User: Which surface of bacterial riboflavin kinase does this 93-residue minibinder cover?

Target sequence: MMAETLAEVEGVVCSGLGEGAQFTQLDWAVNEFRRKLGFAPHPGTFNLQMQGDSWAGLRERLMRDAGVGITPVDGFCAARCFRVTINESVEGAVVFPEVAGYPPDKFEVIAPIPVRQTLGVNDGDRVTVRVLIE

Starting binder: DLKKAVKLLKKMLKRGGKATKEEAEEFIELAKKDKKAYEIFKEALEKGFSPEEIIEILSKSVLLKYVLESGKMSPEKLLEFAGGIIAWQIEQQ

Here is the predicted structure of the unmutated complex.
């Protein structure tokens, strides 16, 4: 199977609330990411605010795809992930918690390296995201 | 008693995070038994967060609300998850 770029969209860097960082650092979640995605996340999440028709269309498509499923423990919700490339250089995965009320324009990325630092980006900066499916 | 802290937090978050100063202070005092979370809450207060702001921030977390509703996560783990959200907010200042 070859990974295929589903779409390329733009996101705006933001700091986020921090809940995704806590979730993605739980031992069981790290084990799931390592087993299913092939890497342990660098602590924290790289957060993007998404908008626009291109994003809305991509989101609709992603929500119909199973992606890479993260099986929860300890009363957490499940999540699904999709591999991504940020600014054509940093590879990681977007994580979508399967919970009602998760904001539709929120985009949280995990990667094995510190994304913000590696790309030299700050809040308000724009990045290009390619989302991959199998 | 960490169970009391979690119960009070759940009640405040069900009200959309609207807490009196007294309720928010009571939560932080009840969290004292979890030294790791308590130290983070105290650091937030020292950095200028009010007790009410701590509760308001936590009320925005969809994941925290989800795990509180489940009833399956231990009080210690719940408070440490909440503390981690506040630590992240401190770092953003």
């Amino acid at each position: 199977m070859m990974a295929e770029t589903l779409a390329e969209v733009e996101g705006v860097v933001c700091s986020g609330l921090g809940e995704g960082a806590q979730f993605t650092q739980l031992d069981w979640a790290v084990n799931e990411f390592r087993r299913k995605l092939g890497f342990a996340p660098h602590p924290g999440t790289f957060n993007l605010q998404m908008q626009g028709d291109s994003w809305a269309g991509l989101r609709e498509r992603l929500m119909r795809d199973a992606g890479v499923g993260i099986t929860p423990v300890d009363g957490f919700c499940a999540a699904r992930c999709f591999r991504v490339t940020i600014n054509e250089s940093v590879e990681g995965a977007v994580v979508f918690p399967e919970v009602a009320g998760y904001p539709p324009d929120k985009f949280e990325v995990i990667a094995p390296i510190p994304v913000r630092q590696t790309l030299g980006v700050n809040d308000g900066d724009r990045v290009t995201v390619r989302v991959l499916i199998e | 008693d960490l169970k009391k802290a979690v119960k009070l937090l759940k009640k405040m978050l069900k009200r959309g995070g609207k807490a009196t100063k007294e309720e928010a202070e009571e939560f932080i005092e009840l969290a004292k038994k979890d030294k790791k979370a308590y130290e983070i809450f105290k650091e937030a207060l020292e950095k200028g967060f009010s007790p009410e702001e701590i509760i308001e921030i936590l009320s925005k977390s969809v994941l925290l609300k989800y795990v509180l509703e489940s009833g399956k996560m231990s009080p210690e783990k719940l408070l440490e998850f909440a503390g981690g959200i506040i630590a992240w907010q401190i770092e953003q200042q």

Advisor: It covers the target's loop and helix from S15 to F23, the loop from D74 to C77, and a patch around P97 and V99. The structures and binding effects described here are all computed predictions, not measurements. Each round makes one edit to the template, the best design so far.

User: What does K77L do?

Advisor: It is predicted to weaken binding greatly. Binder K77, in helix 6, forms a salt bridge with target D74, whereas leucine has no charge and finds no steady partner. Binder W88 also loses a hydrogen bond to the target's S15 backbone, so the cost may extend beyond the salt bridge.

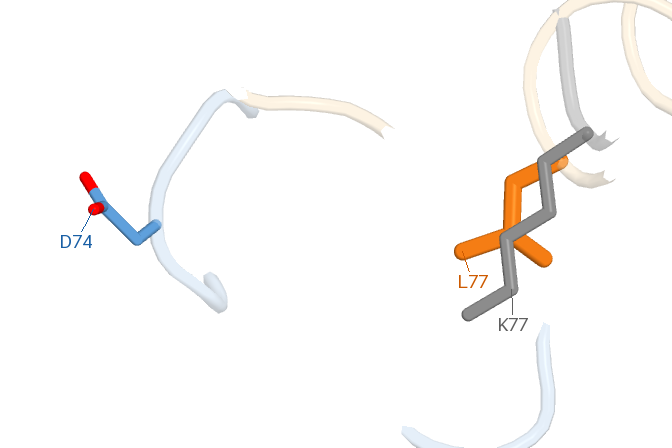
K77L beside target D74, with the old side chain gray, the new one orange and the target blue. In every panel, a dashed line is a polar contact in that particular model; the discussion ignores those that don't recur across predictions.

User: What about S61D, in the loop before helix 5?

Advisor: Predicted binding is sharply reduced. Serine rests against target E19 and hydrogen-bonds to it, but with aspartate the binder cannot be placed reliably. Losing a small, neutral hydrogen-bond donor beside that carboxylate is a plausible cause.

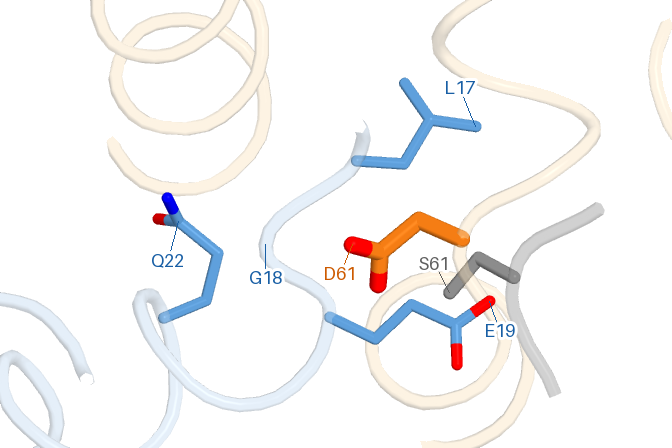
S61D with target L17, G18, E19 and Q22.

User: And V67A, in helix 5?

Advisor: This is a better predicted binder, and it becomes the template. Valine and alanine both lie against target F76, so the contacts do not explain the gain.

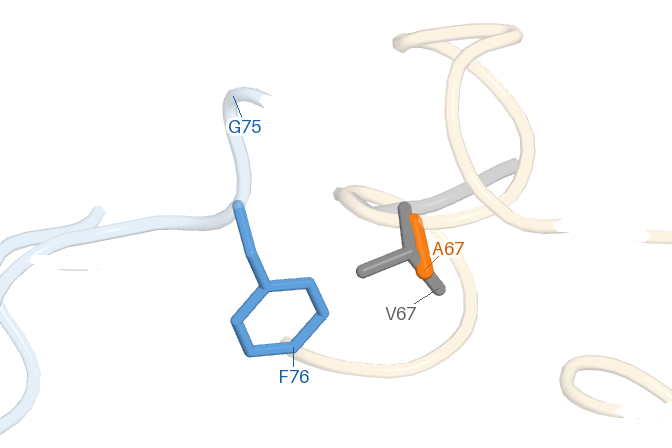
V67A beside target G75 and F76.

User: How does V62L fare in the same helix?

Advisor: It scores far below the template. Either residue bonds through its backbone to target E19 and touches target V99, G101 and Y102. However, binder W88 and Q89 lose hydrogen bonds to the target backbone at S15 and G16, suggesting that the longer side chain disturbs the fit farther away.

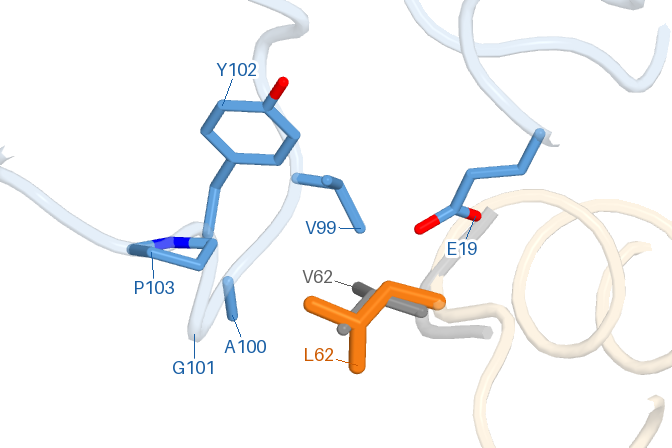
V62L with target E19 and V99 through P103.

User: What happens with M73V, in the loop between helices 5 and 6?

Advisor: The modelled interface improves, and M73V joins V67A in the template. Methionine touches target F76, while valine meets both G75 and F76. Binder F81 also gains contact with target E19 and F23. A compact nonpolar side chain may let this region settle more snugly.

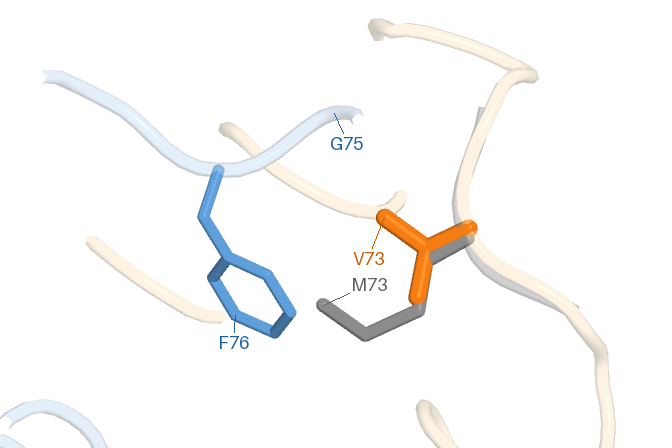
M73V beside target G75 and F76.

User: And V73Q at that position?

Advisor: Predicted binding is reduced, so valine stays. Glutamine still touches target F76 and adds a hydrogen bond to the target's D74 backbone, but gives up G75. Binder K72 replaces K77 in the salt bridge to D74, and binder F81 leaves target F23. The new polar contact apparently does not repay the lost packing.

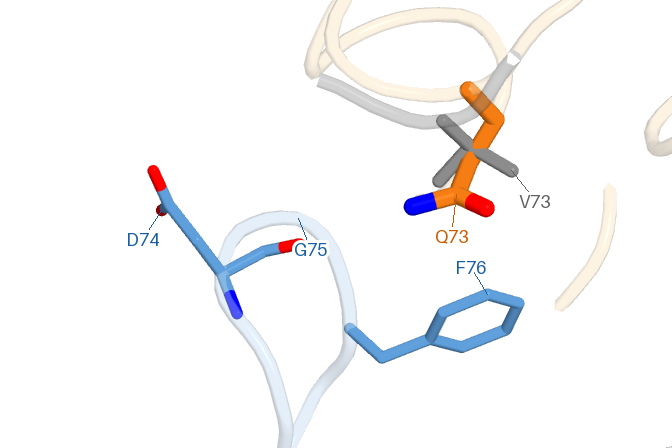
V73Q with target D74, G75 and F76.

User: What does S61R do?

Advisor: It makes a much poorer predicted binder. Arginine touches target L17 and E19, but trades serine's hydrogen bond to E19 for one to the L17 backbone. Binder K60 and I85 both lose contact with L17. Since either charge fares badly here, serine's small size and hydroxyl probably matter.

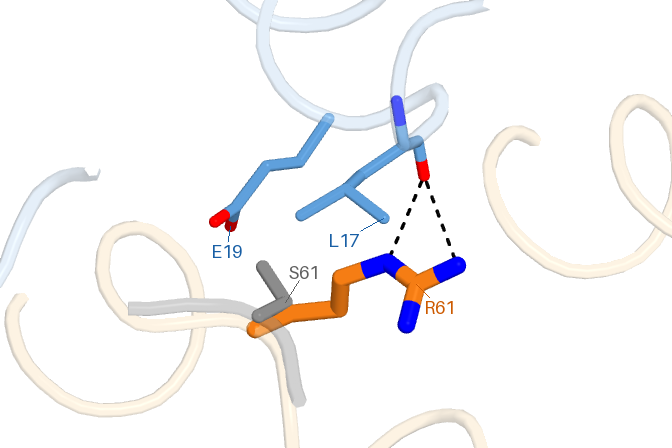
S61R beside target L17 and E19.

User: How about A67I?

Advisor: Predicted binding is essentially unchanged, and the template keeps alanine. Isoleucine also contacts target F76, though binder F81 loses that contact and binder K72 takes over from K77 at target D74. The earlier gain from alanine therefore cannot be read simply as a preference for smaller residues.

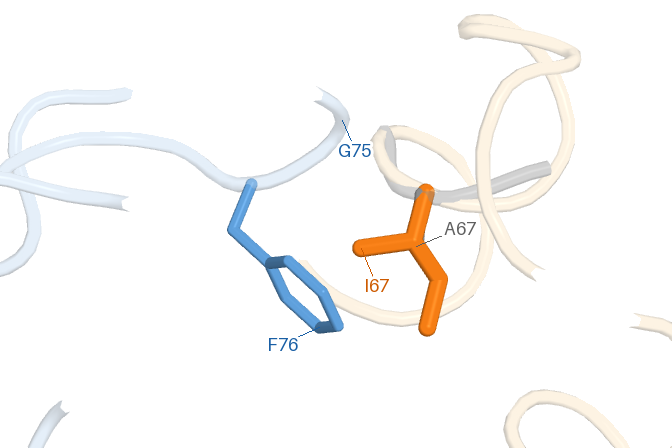
A67I beside target G75 and F76.

User: What follows from G84S, in helix 6?

Advisor: The modelled interface deteriorates severely. Glycine's backbone hydrogen-bonds to target Q22, whereas serine touches target Q25 instead. Binder S61 also switches its hydrogen bond from target E19 to Q22. The helix may need glycine's lack of a side chain to approach this closely.

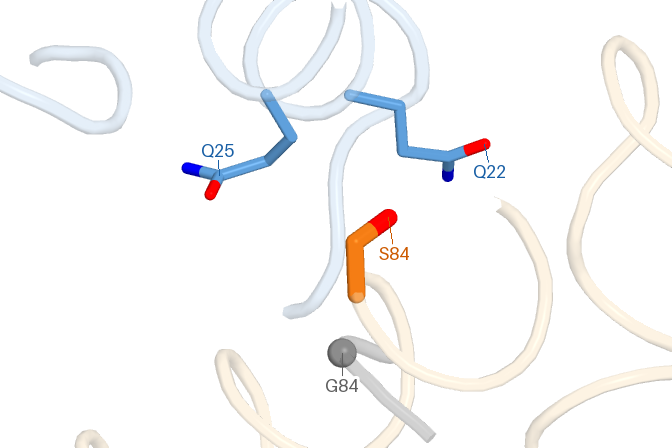
G84S with target Q22 and Q25.

User: And I57K, in helix 4?

Advisor: It scores far below the template. Both residues only graze target L17, so their direct contacts explain little. Elsewhere, binder S70 and W88 lose hydrogen bonds to the target backbone at G75 and S15. Isoleucine might support the binder's own fold in a way charged lysine cannot.

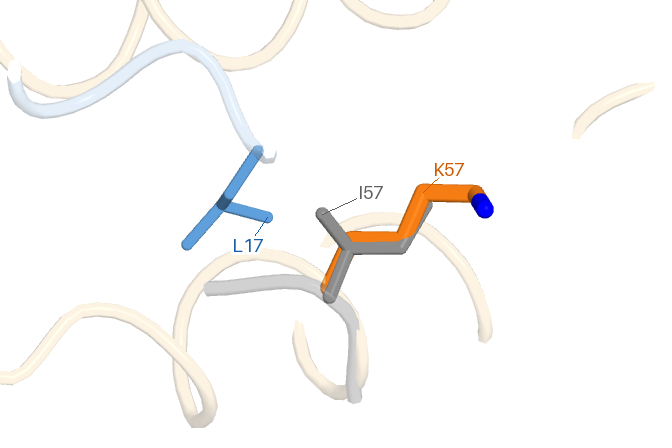
I57K near target L17.

User: What is the effect of W88N, in helix 6?

Advisor: It is predicted to weaken binding substantially. Tryptophan lies across target L17, G18, A21 and G44 and hydrogen-bonds to the target backbone at S15 and G16. Asparagine holds no lasting contact. Glycines leave backbone exposed, which likely suits a broad, flat ring carrying a hydrogen-bond donor.

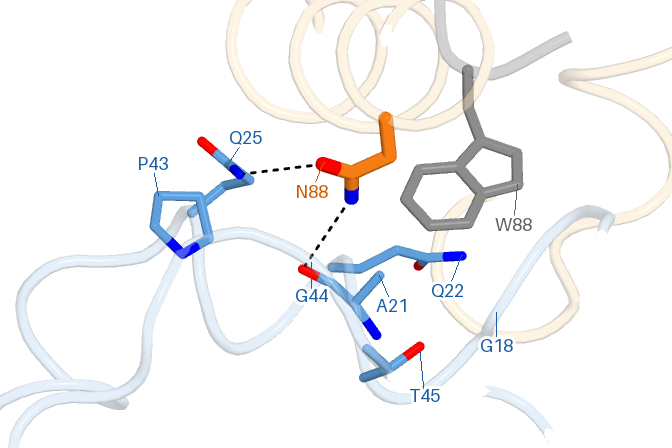
W88N with target G18, A21, Q22, Q25 and P43 through T45.

User: What about I85N, a turn earlier?

Advisor: Predicted binding is greatly reduced. Isoleucine sits against target L17 and E19, while asparagine meets target Q22 instead. Binder K60 also leaves L17, and binder K77 loses its salt bridge. A polar amide is probably a poor cover for the target's leucine.

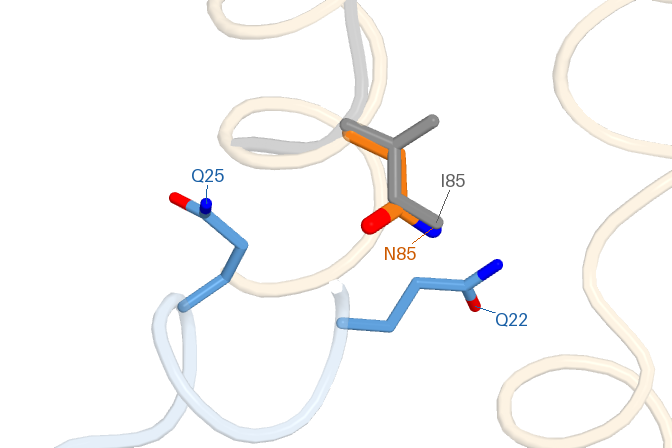
I85N with target Q22 and Q25, the old binder overlaid on the new pose.

User: How does K60R, in helix 4, compare?

Advisor: It scores about level with the template, which keeps lysine. Both residues lean on target L17, plausibly through the hydrocarbon stems they share. The salt bridge from binder K77 to target D74 disappears without evident cost, which suggests that its loss is not the whole explanation for K77L.

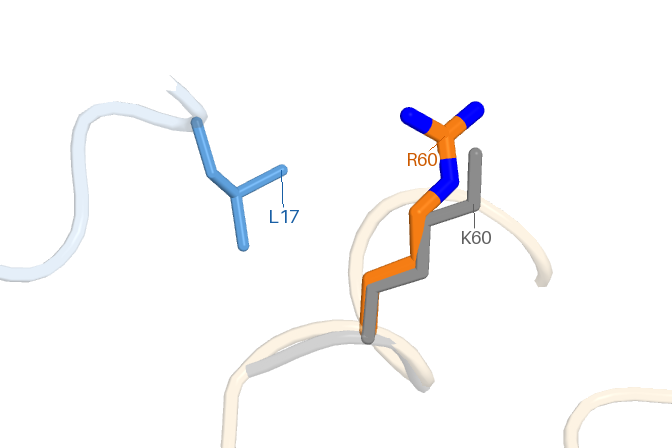
K60R beside target L17.

User: And Y66K, in helix 5?

Advisor: This is a far poorer predicted binder. Tyrosine spans target F76, C77 and V99, but lysine merely brushes G75 and C77. Binder S61 also loses its hold on target E19. This largely nonpolar patch seems to suit an aromatic ring better than a flexible, charged chain.

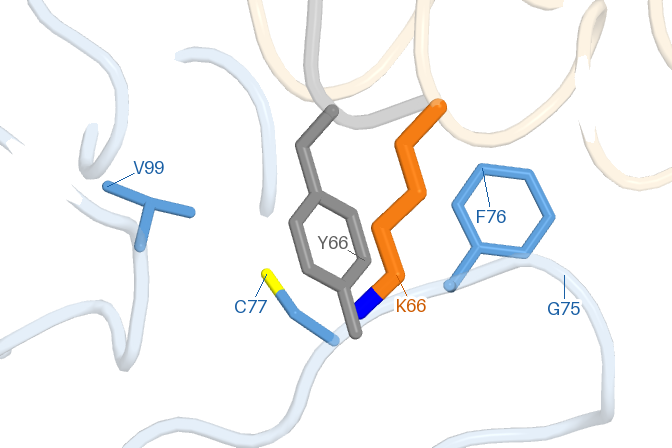
Y66K with target G75, F76, C77 and V99.

User: What does Q89E do in helix 6?

Advisor: The modelled interface deteriorates sharply. Glutamine hydrogen-bonds to the target backbone at G16 and L17, whereas glutamate keeps no stable contact. Although similar in shape, glutamate lacks the amide that can donate to backbone carbonyls, which may account for the difference.

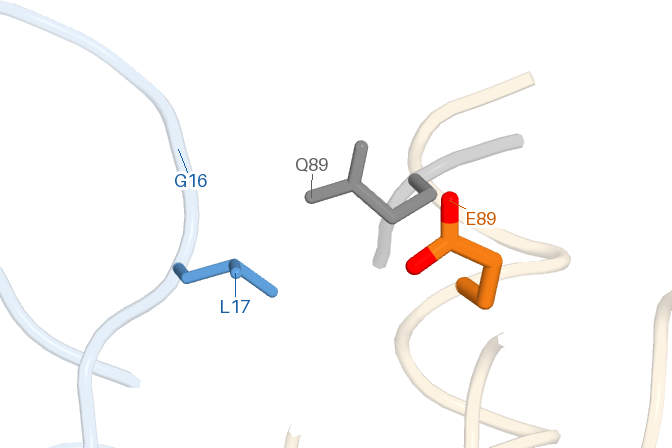
Q89E beside target G16 and L17.

User: How does W88I fare?

Advisor: It scores below the template. Isoleucine touches target L17, A21 and Q25, but loses tryptophan's hydrogen bonds and its contact with target G18 and G44, and the binder shifts position. The drop is smaller than with asparagine, suggesting that nonpolar bulk replaces part of what the ring provides.

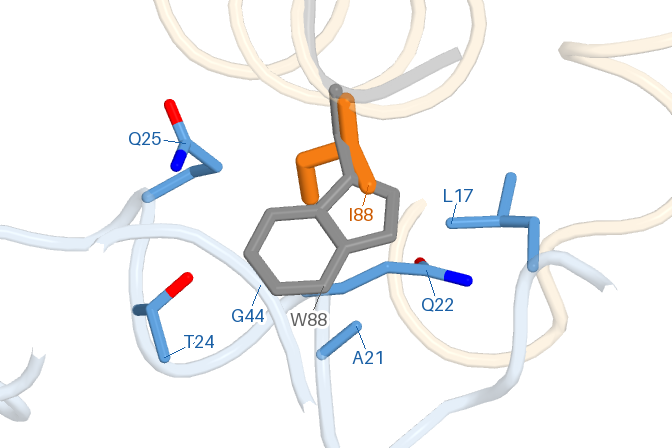
W88I with target L17, A21, Q22, T24, Q25 and G44, the old binder overlaid on the new pose.

User: What about G84Y?

Advisor: It is predicted to weaken binding greatly. Like serine, tyrosine loses the backbone bond to target Q22 and touches Q25, while binder S61 parts from target E19. A small and a large side chain behaving alike supports the idea that there is little room here.

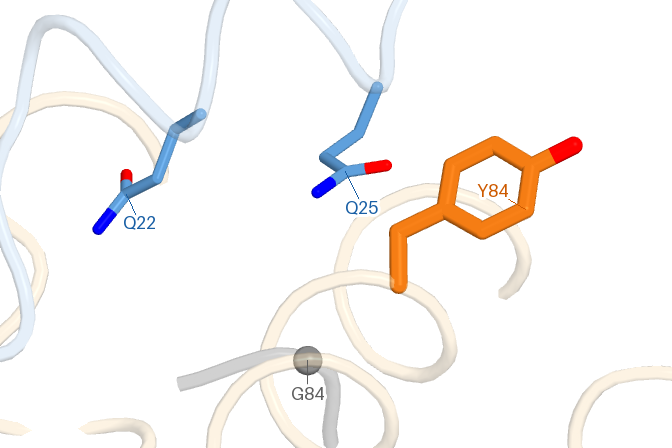
G84Y with target Q22 and Q25.

User: And L63F, in helix 5?

Advisor: Predicted binding is reduced. Phenylalanine retains leucine's backbone bond to target E19 and its contacts with target E19, F23 and P97, but exchanges Y102 for C77. Binder Q89 also loses its bond to target G16. The rigid ring may match this pocket less well than leucine's branched shape.

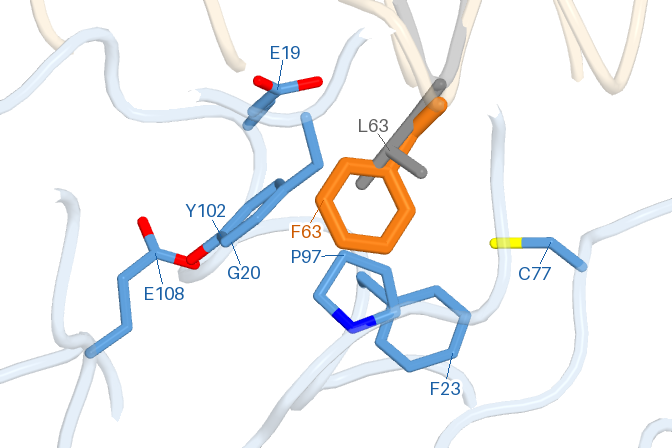
L63F with target E19, G20, F23, C77, P97, Y102 and E108.

User: Which design comes out best, and what does this target want from a binder?

Advisor: The template carrying V67A and M73V comes out best. It is a better predicted binder than the starting design, and its interface is modelled with confidence.

Final binder: DLKKAVKLLKKMLKRGGKATKEEAEEFIELAKKDKKAYEIFKEALEKGFSPEEIIEILSKSVLLKYALESGKVSPEKLLEFAGGIIAWQIEQQ

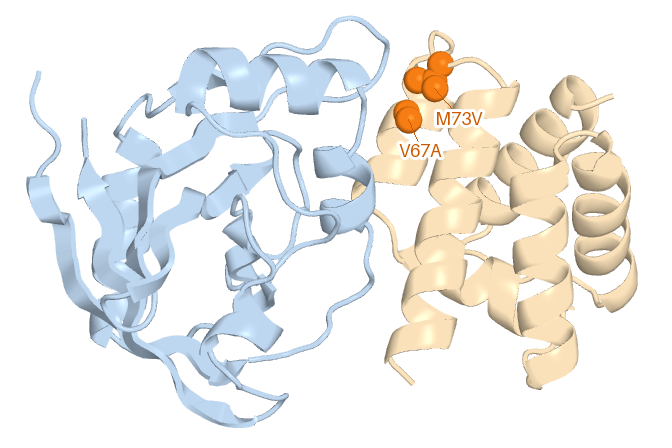
The whole final complex, with the target pale blue, the binder pale orange and the side chains changed by V67A and M73V as orange spheres.

The predictions favor a close fit along the target's S15 to F23 stretch. On the binder, that means a broad aromatic donor at W88, an amide at Q89, a nonpolar side chain at I85 and no side chain at G84. Target E19 is best met by the small hydroxyl of binder S61 and the backbones of binder V62 and L63, whose branched side chains cover the neighboring nonpolar surface.

Around target G75 and F76, they favor an aromatic ring at binder Y66 and a compact nonpolar residue at binder position 73. Binder position 67 accepts alanine or isoleucine, and position 60 lysine or arginine. Binder I57 and K77 are worth keeping, though the reasons are less clear.

The predictions argue against adding bulk at binder positions 62, 63 and 84, placing charge at 57, 61, 66 or 89, and substituting polar amides at 73, 85 or 88.